The starting design was an 87-residue helical minibinder, set with its second and third helices against a bacterial DUF3253 domain-containing protein. Every structure here was computed, as was every judgment of whether a change raised, lowered or preserved binding; nothing was measured.

Target: MHPSDPQIEAALLALIAQRGHRASACPSEVARALSPDDWPVLMPRVRQVAGQLAQSGMLDISQGGQSVSPSTLPHGPWKGPIRVRLPRAT

Starting design: HGRATRLLARLTRMTLAKARRSRDRDERDLLFGIYEVLARKLRRARRARDPRRKRRILATMALIIFTQVGDDPAIRRVLDRARRALR

Predicted starting complex, target first:
Amino acid sequence: MHPSDPQIEAALLALIAQRGHRASACPSEVARALSPDDWPVLMPRVRQVAGQLAQSGMLDISQGGQSVSPSTLPHGPWKGPIRVRLPRAT
Amino acid sequence: HGRATRLLARLTRMTLAKARRSRDRDERDLLFGIYEVLARKLRRARRARDPRRKRRILATMALIIFTQVGDDPAIRRVLDRARRALR
């Protein structure tokens, strides 16, 4: 079964809601849940959907402990792991 | 597809080595997970009797490596050779 972008979005939002405001999560948890045997194949789409959600203010992305600007998403190559969390917007 | 298989086997080992020397726990965990998938796919590719299925598995491995570790110059050099061998 091939996960759809709405399924990825719903899984990302559920994951960060489960973790709460004090924690972040690795988006590979979504890929592993949706496609356990081939999860690395799904990672570019998971990162792209996470970037789209960040651009709309629905989650925050960090890398190396630093927030990633939404303007660099999803178009730049991601070097290394990212983490996602509930937004701490104003 | 003998040369492509050998190059992707080398890339699989390089991914493991990269995981082992990573100082970042998140990166190390991600790379180990990627290695496990690559190792399983390599075994399936070696056992595949259908050349088209074998090629698809090897091409999927190349895609995973390109998207997940393709910015590493040493990996990129071997990957380019593997992709040429798959054509």

The binder's helix 2 ran from the target's Pro81 and Arg83, across Trp39 and Pro40, to Asp37 and Asp38. Helix 3 rested on the target's Pro40, Val41 and Pro44. Each variant was made from the best design so far, the template, and compared with it.

The first variant changed leucine 30 to valine in helix 2, where the leucine lay against the target's Trp39. The change made for a worse predicted binder. Valine only grazed Trp39 and its surroundings, although the binder's Gln68 picked up contacts with the target's Pro40 and Met43. The shorter side chain probably could not cover the tryptophan ring.

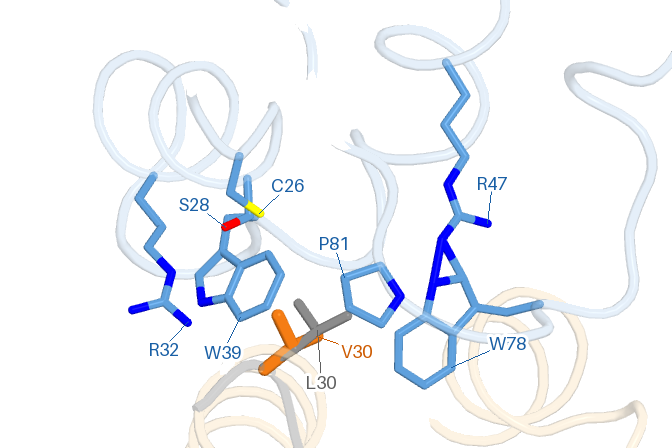
Leucine 30 to valine near the target's Trp39, with old side chains gray, new ones orange and target residues blue throughout the close-ups. These views use one predicted model apiece and draw its polar contacts as dashes; the description keeps to bonds found in a majority of the models.

Next came glycine 33 to tryptophan with isoleucine 34 to valine. The glycine had skimmed the target's Arg32 and Trp39, while the isoleucine sat on Trp39 and Pro40. The verdict for this pair was a badly impaired predicted binder. No reliable placement emerged. Crowding at 33 or thinner packing at 34 could have been responsible.

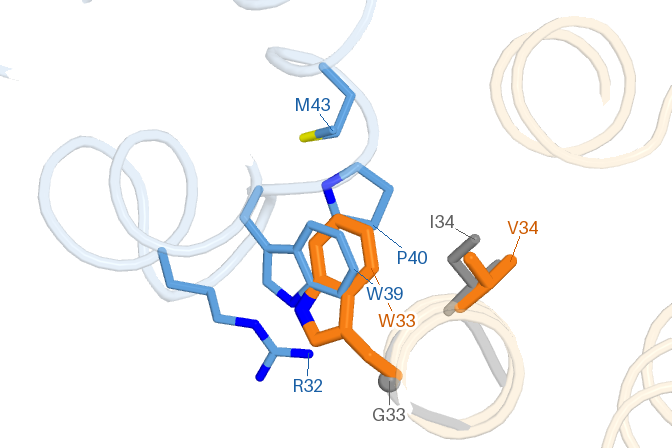
Glycine 33 to tryptophan and isoleucine 34 to valine, laid onto the template's pose by the target's Arg32, Trp39 and Pro40.

Another variant combined glutamate 27 to aspartate with lysine 41 to arginine. These helix 2 residues had, respectively, leaned on the target's Pro81 and formed a salt bridge with its Asp38. In brief, the prediction was far worse. The complex could not be modelled with confidence, even though both charges were preserved.

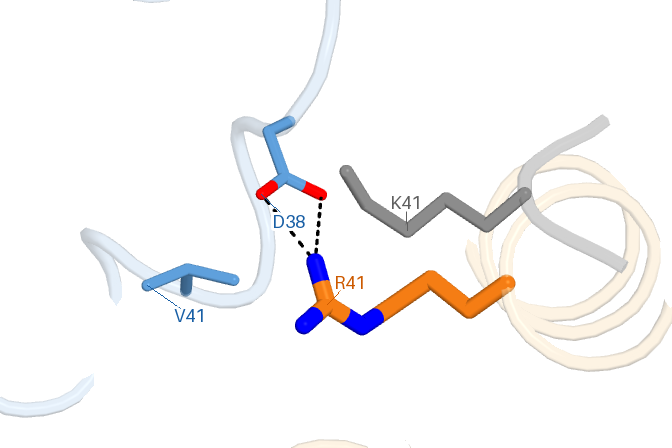
Lysine 41 to arginine beside the target's Asp38 and Val41.

Isoleucine 34 to tryptophan was then paired with lysine 41 to histidine, altering the contact with the target's Trp39 and Pro40 and the bridge to Asp38. Judged against the template, the pair conferred greatly diminished predicted binding. The binder's position was left uncertain. Tryptophan may have been too bulky, or histidine too short and weakly charged.

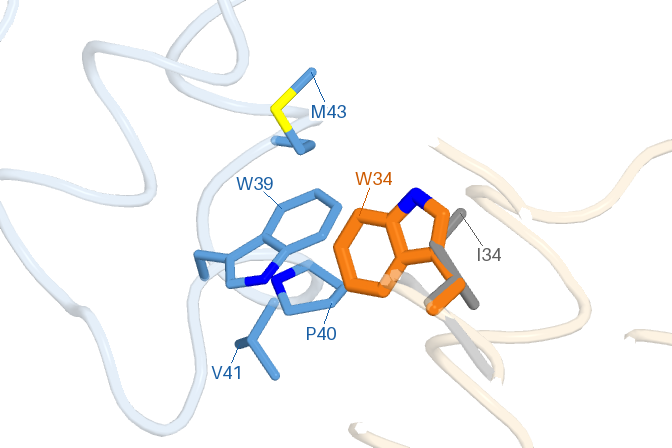
Isoleucine 34 to tryptophan, laid onto the template's pose near the target's Trp39 and Pro40.

Glycine 33 to serine added a small side chain where the binder had only brushed the target's Arg32 and Trp39. The computed verdict was sharply reduced binding. Yet serine hydrogen-bonded to Arg32 and lay against Trp39, and the binder's Gln68 bonded to the target's Pro40 backbone. These contacts did not explain the loss; perhaps the close approach here left little room beyond glycine.

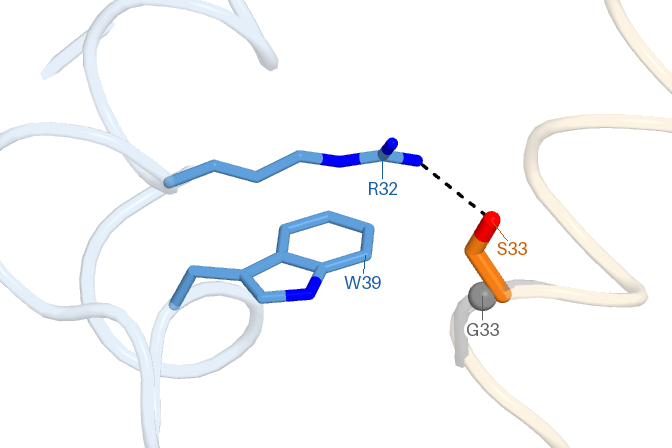
Glycine 33 to serine by the target's Arg32 and Trp39.

Aspartate 26 to phenylalanine came with isoleucine 64 to tyrosine. The aspartate had touched the target's Pro81 and paired with Arg83; the isoleucine, in helix 3, had covered Pro40 and Val41. In this variant, the modelled bond with the target was far weaker than in the template. No dependable arrangement was found. The removed charge or either large ring might have been the cause.

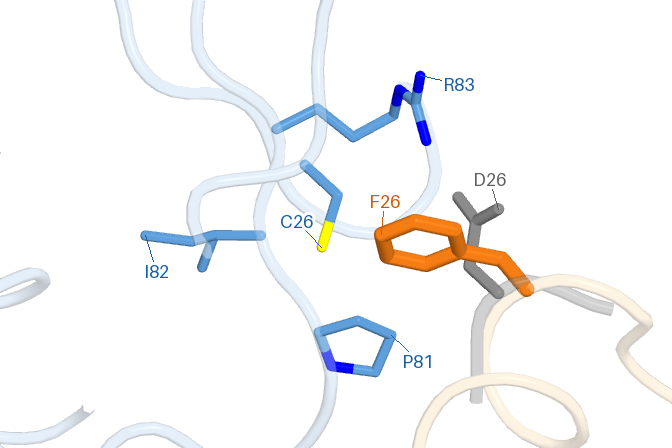
Aspartate 26 to phenylalanine, laid onto the template's pose near the target's Pro81 and Arg83.

Leucine 11 to alanine, in helix 1, accompanied arginine 25 to proline, at the start of helix 2. Neither old residue had consistently touched the target. Together they made for a better predicted binder, which became the template. The new residues also stayed clear of the target, while the binder's Gln68 settled on the target's Met43. Proline suits a helix's first turn and may have steadied it, but neither change was tested alone.

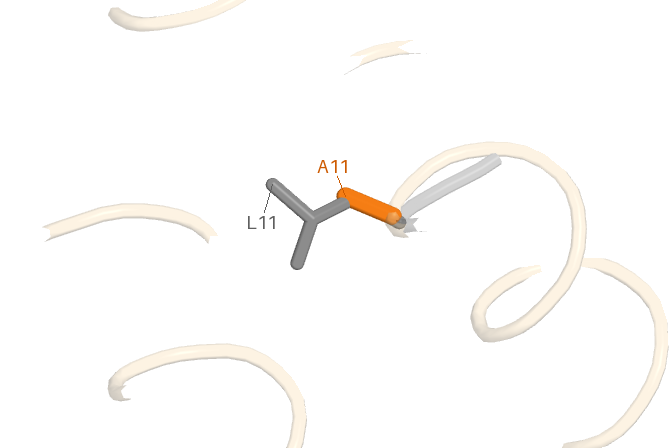
Leucine 11 to alanine, with no target residue near enough to draw.

The following variant joined lysine 41 to arginine with arginine 76 to tryptophan. The lysine had bridged to the target's Asp38, whereas the arginine, in helix 4, had no regular partner on the target. Its computed verdict read: severely impaired binder. With no trustworthy model of the complex, contacts offered no explanation.

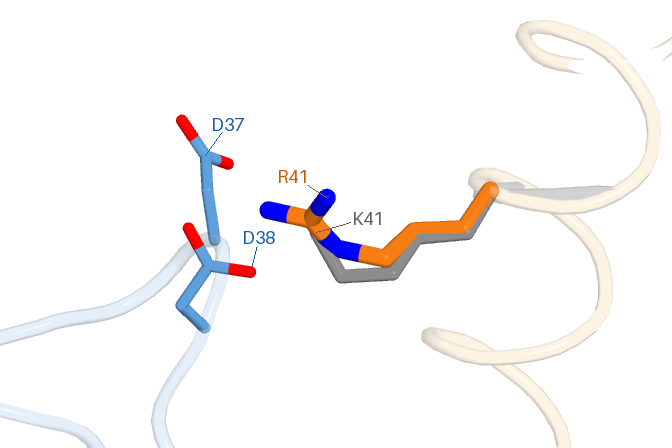
Lysine 41 to arginine, laid onto the template's pose by the target's Asp37 and Asp38.

Isoleucine 64 to alanine trimmed the side chain covering the target's Pro40 and Val41. In a word, the prediction was worse. Alanine scarcely reached either residue, suggesting that this nonpolar patch needed more than a methyl group.

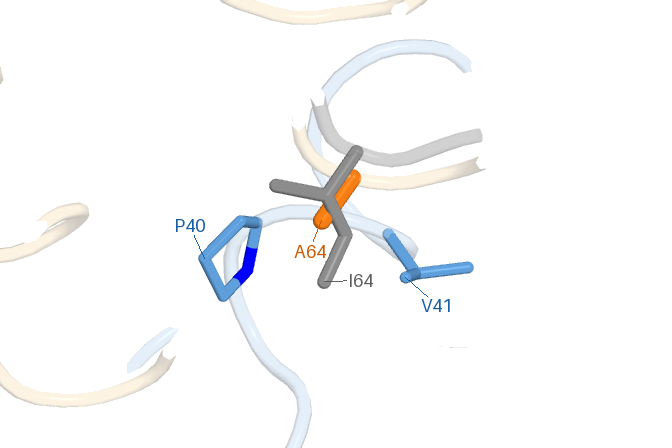
Isoleucine 64 to alanine opposite the target's Pro40 and Val41.

Threonine 67 to glycine removed a helix 3 side chain that rested on the target's Pro44. Judged against the template, it conferred essentially no change in predicted binding, and threonine was kept. Glycine made no lasting contact, so the packing on Pro44 apparently contributed little.

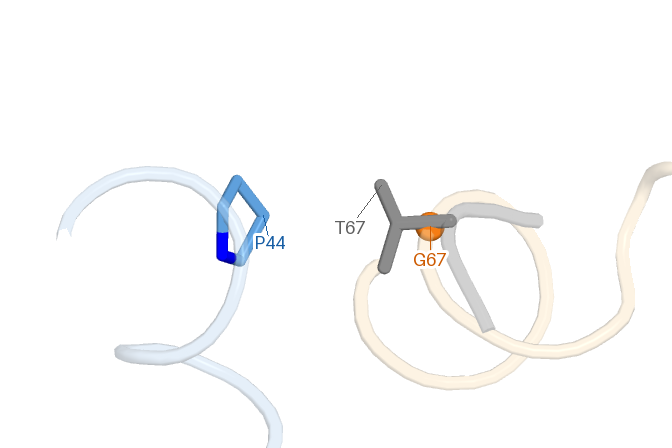
Threonine 67 to glycine near the target's Pro44.

Glutamine 68 to glutamate put a negative charge on the helix 3 residue lying against the target's Met43. The computed verdict was improved binding, and this variant became the template. Glutamate held on to Met43 and added a salt bridge to the target's Arg47, while the binder's Asp71 met the target's Trp78 and Lys79. Being nearly glutamine's shape, it probably gained the charge pair without sacrificing fit.

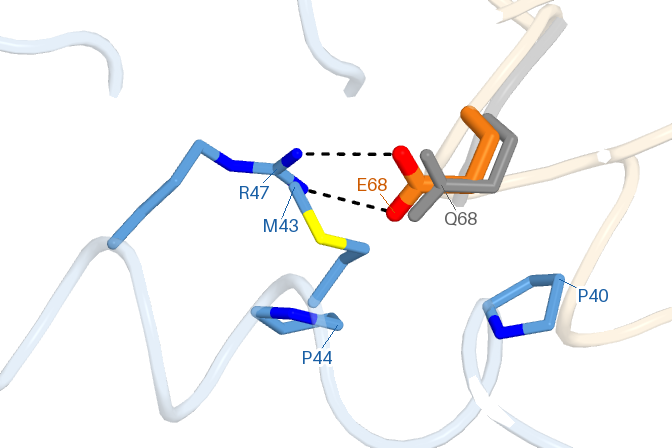
Glutamine 68 to glutamate beside the target's Met43 and Arg47.

Aspartate 29 to glutamate was tried with glutamate 68 to asparagine. The aspartate, in helix 2, had held the target's Arg32 by a salt bridge and a backbone hydrogen bond; the glutamate had engaged Met43 and Arg47. Here the predicted bond with the target was weaker than in the template. Glu29 hardly touched Arg32, and Asn68 traded its partners for a hydrogen bond to the target's Pro40 backbone. The binder also lost Thr67's backbone bond to the target's Trp78 and Asp71's contact with Lys79. Either broken salt bridge could have mattered.

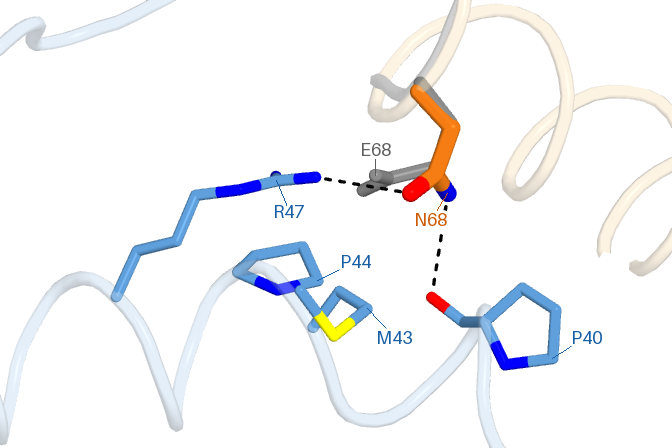
Glutamate 68 to asparagine among the target's Pro40, Met43 and Arg47.

Lysine 41 to arginine was then made alone, again at the bridge to the target's Asp38. It made for a much worse predicted binder. The bridge survived, but the binder's Asp26 and Glu27 left the target's Pro81, Leu30 moved onto it, and helix 3 contacts rearranged. The larger charged group may have shifted the whole binder. This change could also account for both earlier pairs containing it.

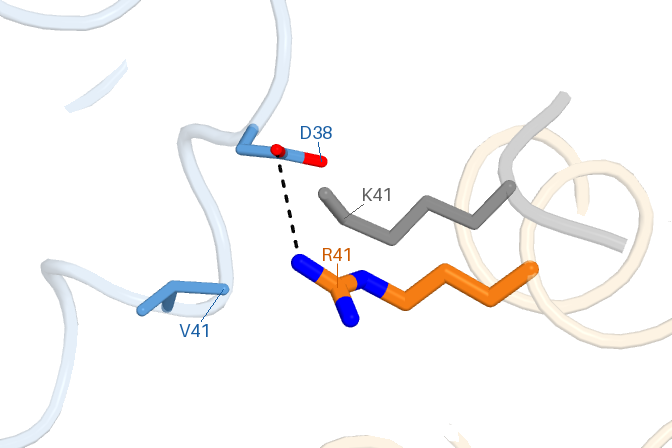
Lysine 41 to arginine facing the target's Asp38 and Val41.

Aspartate 24 to proline altered the loop just before helix 2, where the aspartate lightly touched the target's Pro81. The verdict here was a heavily impaired predicted binder. No convincing binding position emerged. Aspartate often caps the start of a helix, so its value may have been structural.

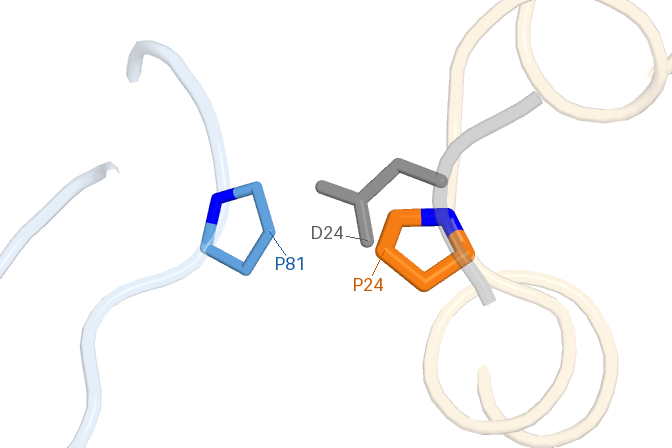
Aspartate 24 to proline, laid onto the template's pose near the target's Pro81.

Glutamate 27 to aspartate, now alone, shortened a side chain resting on the target's Pro81. Summed up briefly, the prediction was much worse. Aspartate made only glancing contact. Despite new packing by the binder's Leu30 and Leu63, its Asp26, Ile64 and Thr67 lost contacts with the target's Pro81, Val41 and Trp78, respectively. Glutamate's length seemed to matter, since the charge was unchanged.

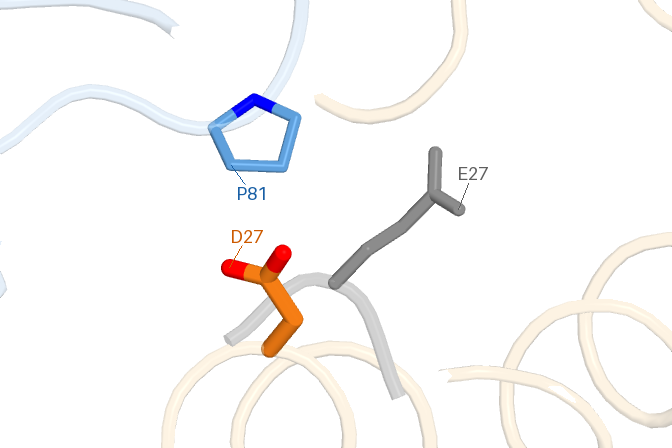
Glutamate 27 to aspartate by the target's Pro81.

Aspartate 24 to histidine went with glutamate 27 to serine, replacing a faint and a firmer contact with the target's Pro81. Relative to the template, they conferred markedly diminished predicted binding. The binder could not be placed reliably. A lost helix cap, a shorter reach at 27, or both, would fit the earlier variants.

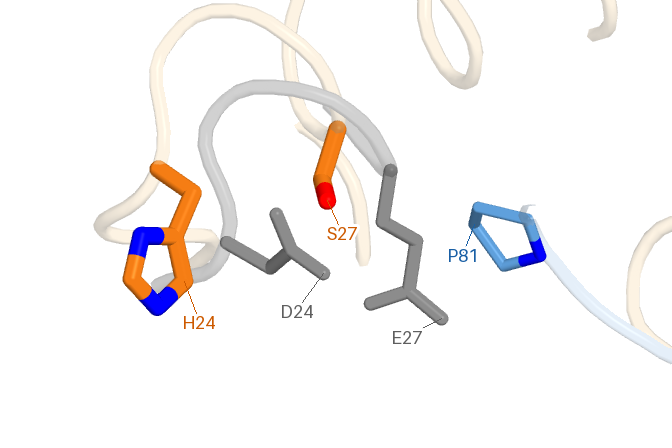
Aspartate 24 to histidine and glutamate 27 to serine around the target's Pro81.

Aspartate 26 to glutamate was combined with glutamate 27 to glycine. Both old residues had lain on the target's Pro81, and the aspartate had also packed and paired with Arg83. The computed verdict was greatly reduced binding. Glu26 kept only the salt bridge, and Gly27 had no stable contact. The binder also lost its bridge to the target's Arg32 and contacts with Pro77 and Trp78. Uncovering Pro81 plausibly loosened the interface, though the two changes were not separated.

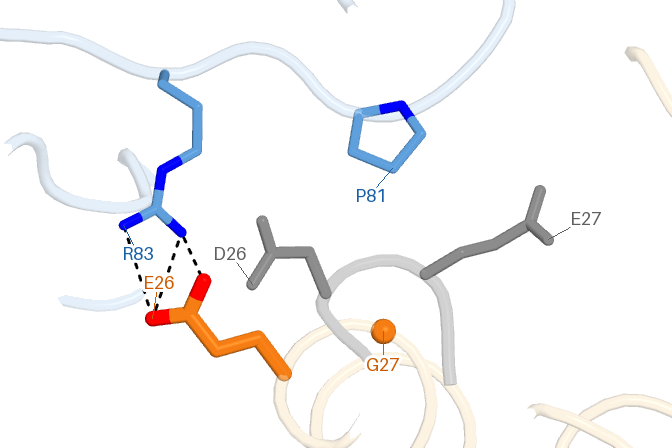
Aspartate 26 to glutamate and glutamate 27 to glycine near the target's Pro81 and Arg83.

The best design carried leucine 11 to alanine, arginine 25 to proline and glutamine 68 to glutamate. It was predicted to bind far better than the start, with a confidently modelled interface.

Final design: HGRATRLLARATRMTLAKARRSRDPDERDLLFGIYEVLARKLRRARRARDPRRKRRILATMALIIFTEVGDDPAIRRVLDRARRALR

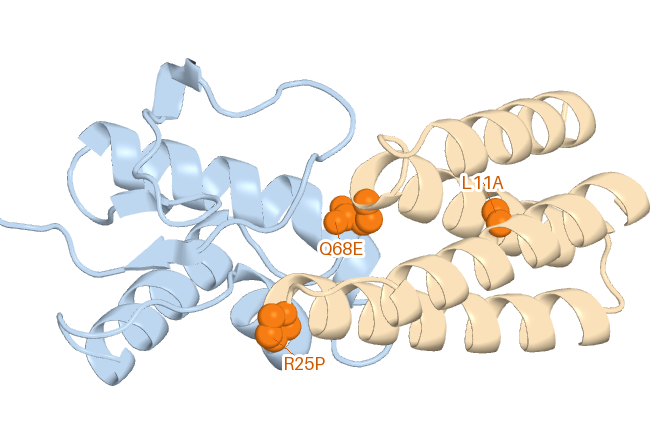
The final complex, target pale blue and binder pale orange, with side chains that differ from the start as orange spheres.

For this target, the predictions favored nonpolar cover of Trp39, Pro40 and Val41, supplied by the binder's Leu30, Ile34, Val37 and Ile64. Around that core they favored charges of the proper length: the binder's Glu68 against the target's Arg47, Lys41 against Asp38, and Glu27 lying on Pro81. The binder's Asp26 and Asp29 paired with the target's Arg83 and Arg32, though neither was changed alone. Glycine was preferred at binder position 33 and aspartate at 24, while the side chain at 67 appeared dispensable.

The predictions argued against shrinking binder residues 27, 30 or 64, and against arginine at 41, conservative as that looks. Large aromatic replacements also fared poorly, although each came with a second change.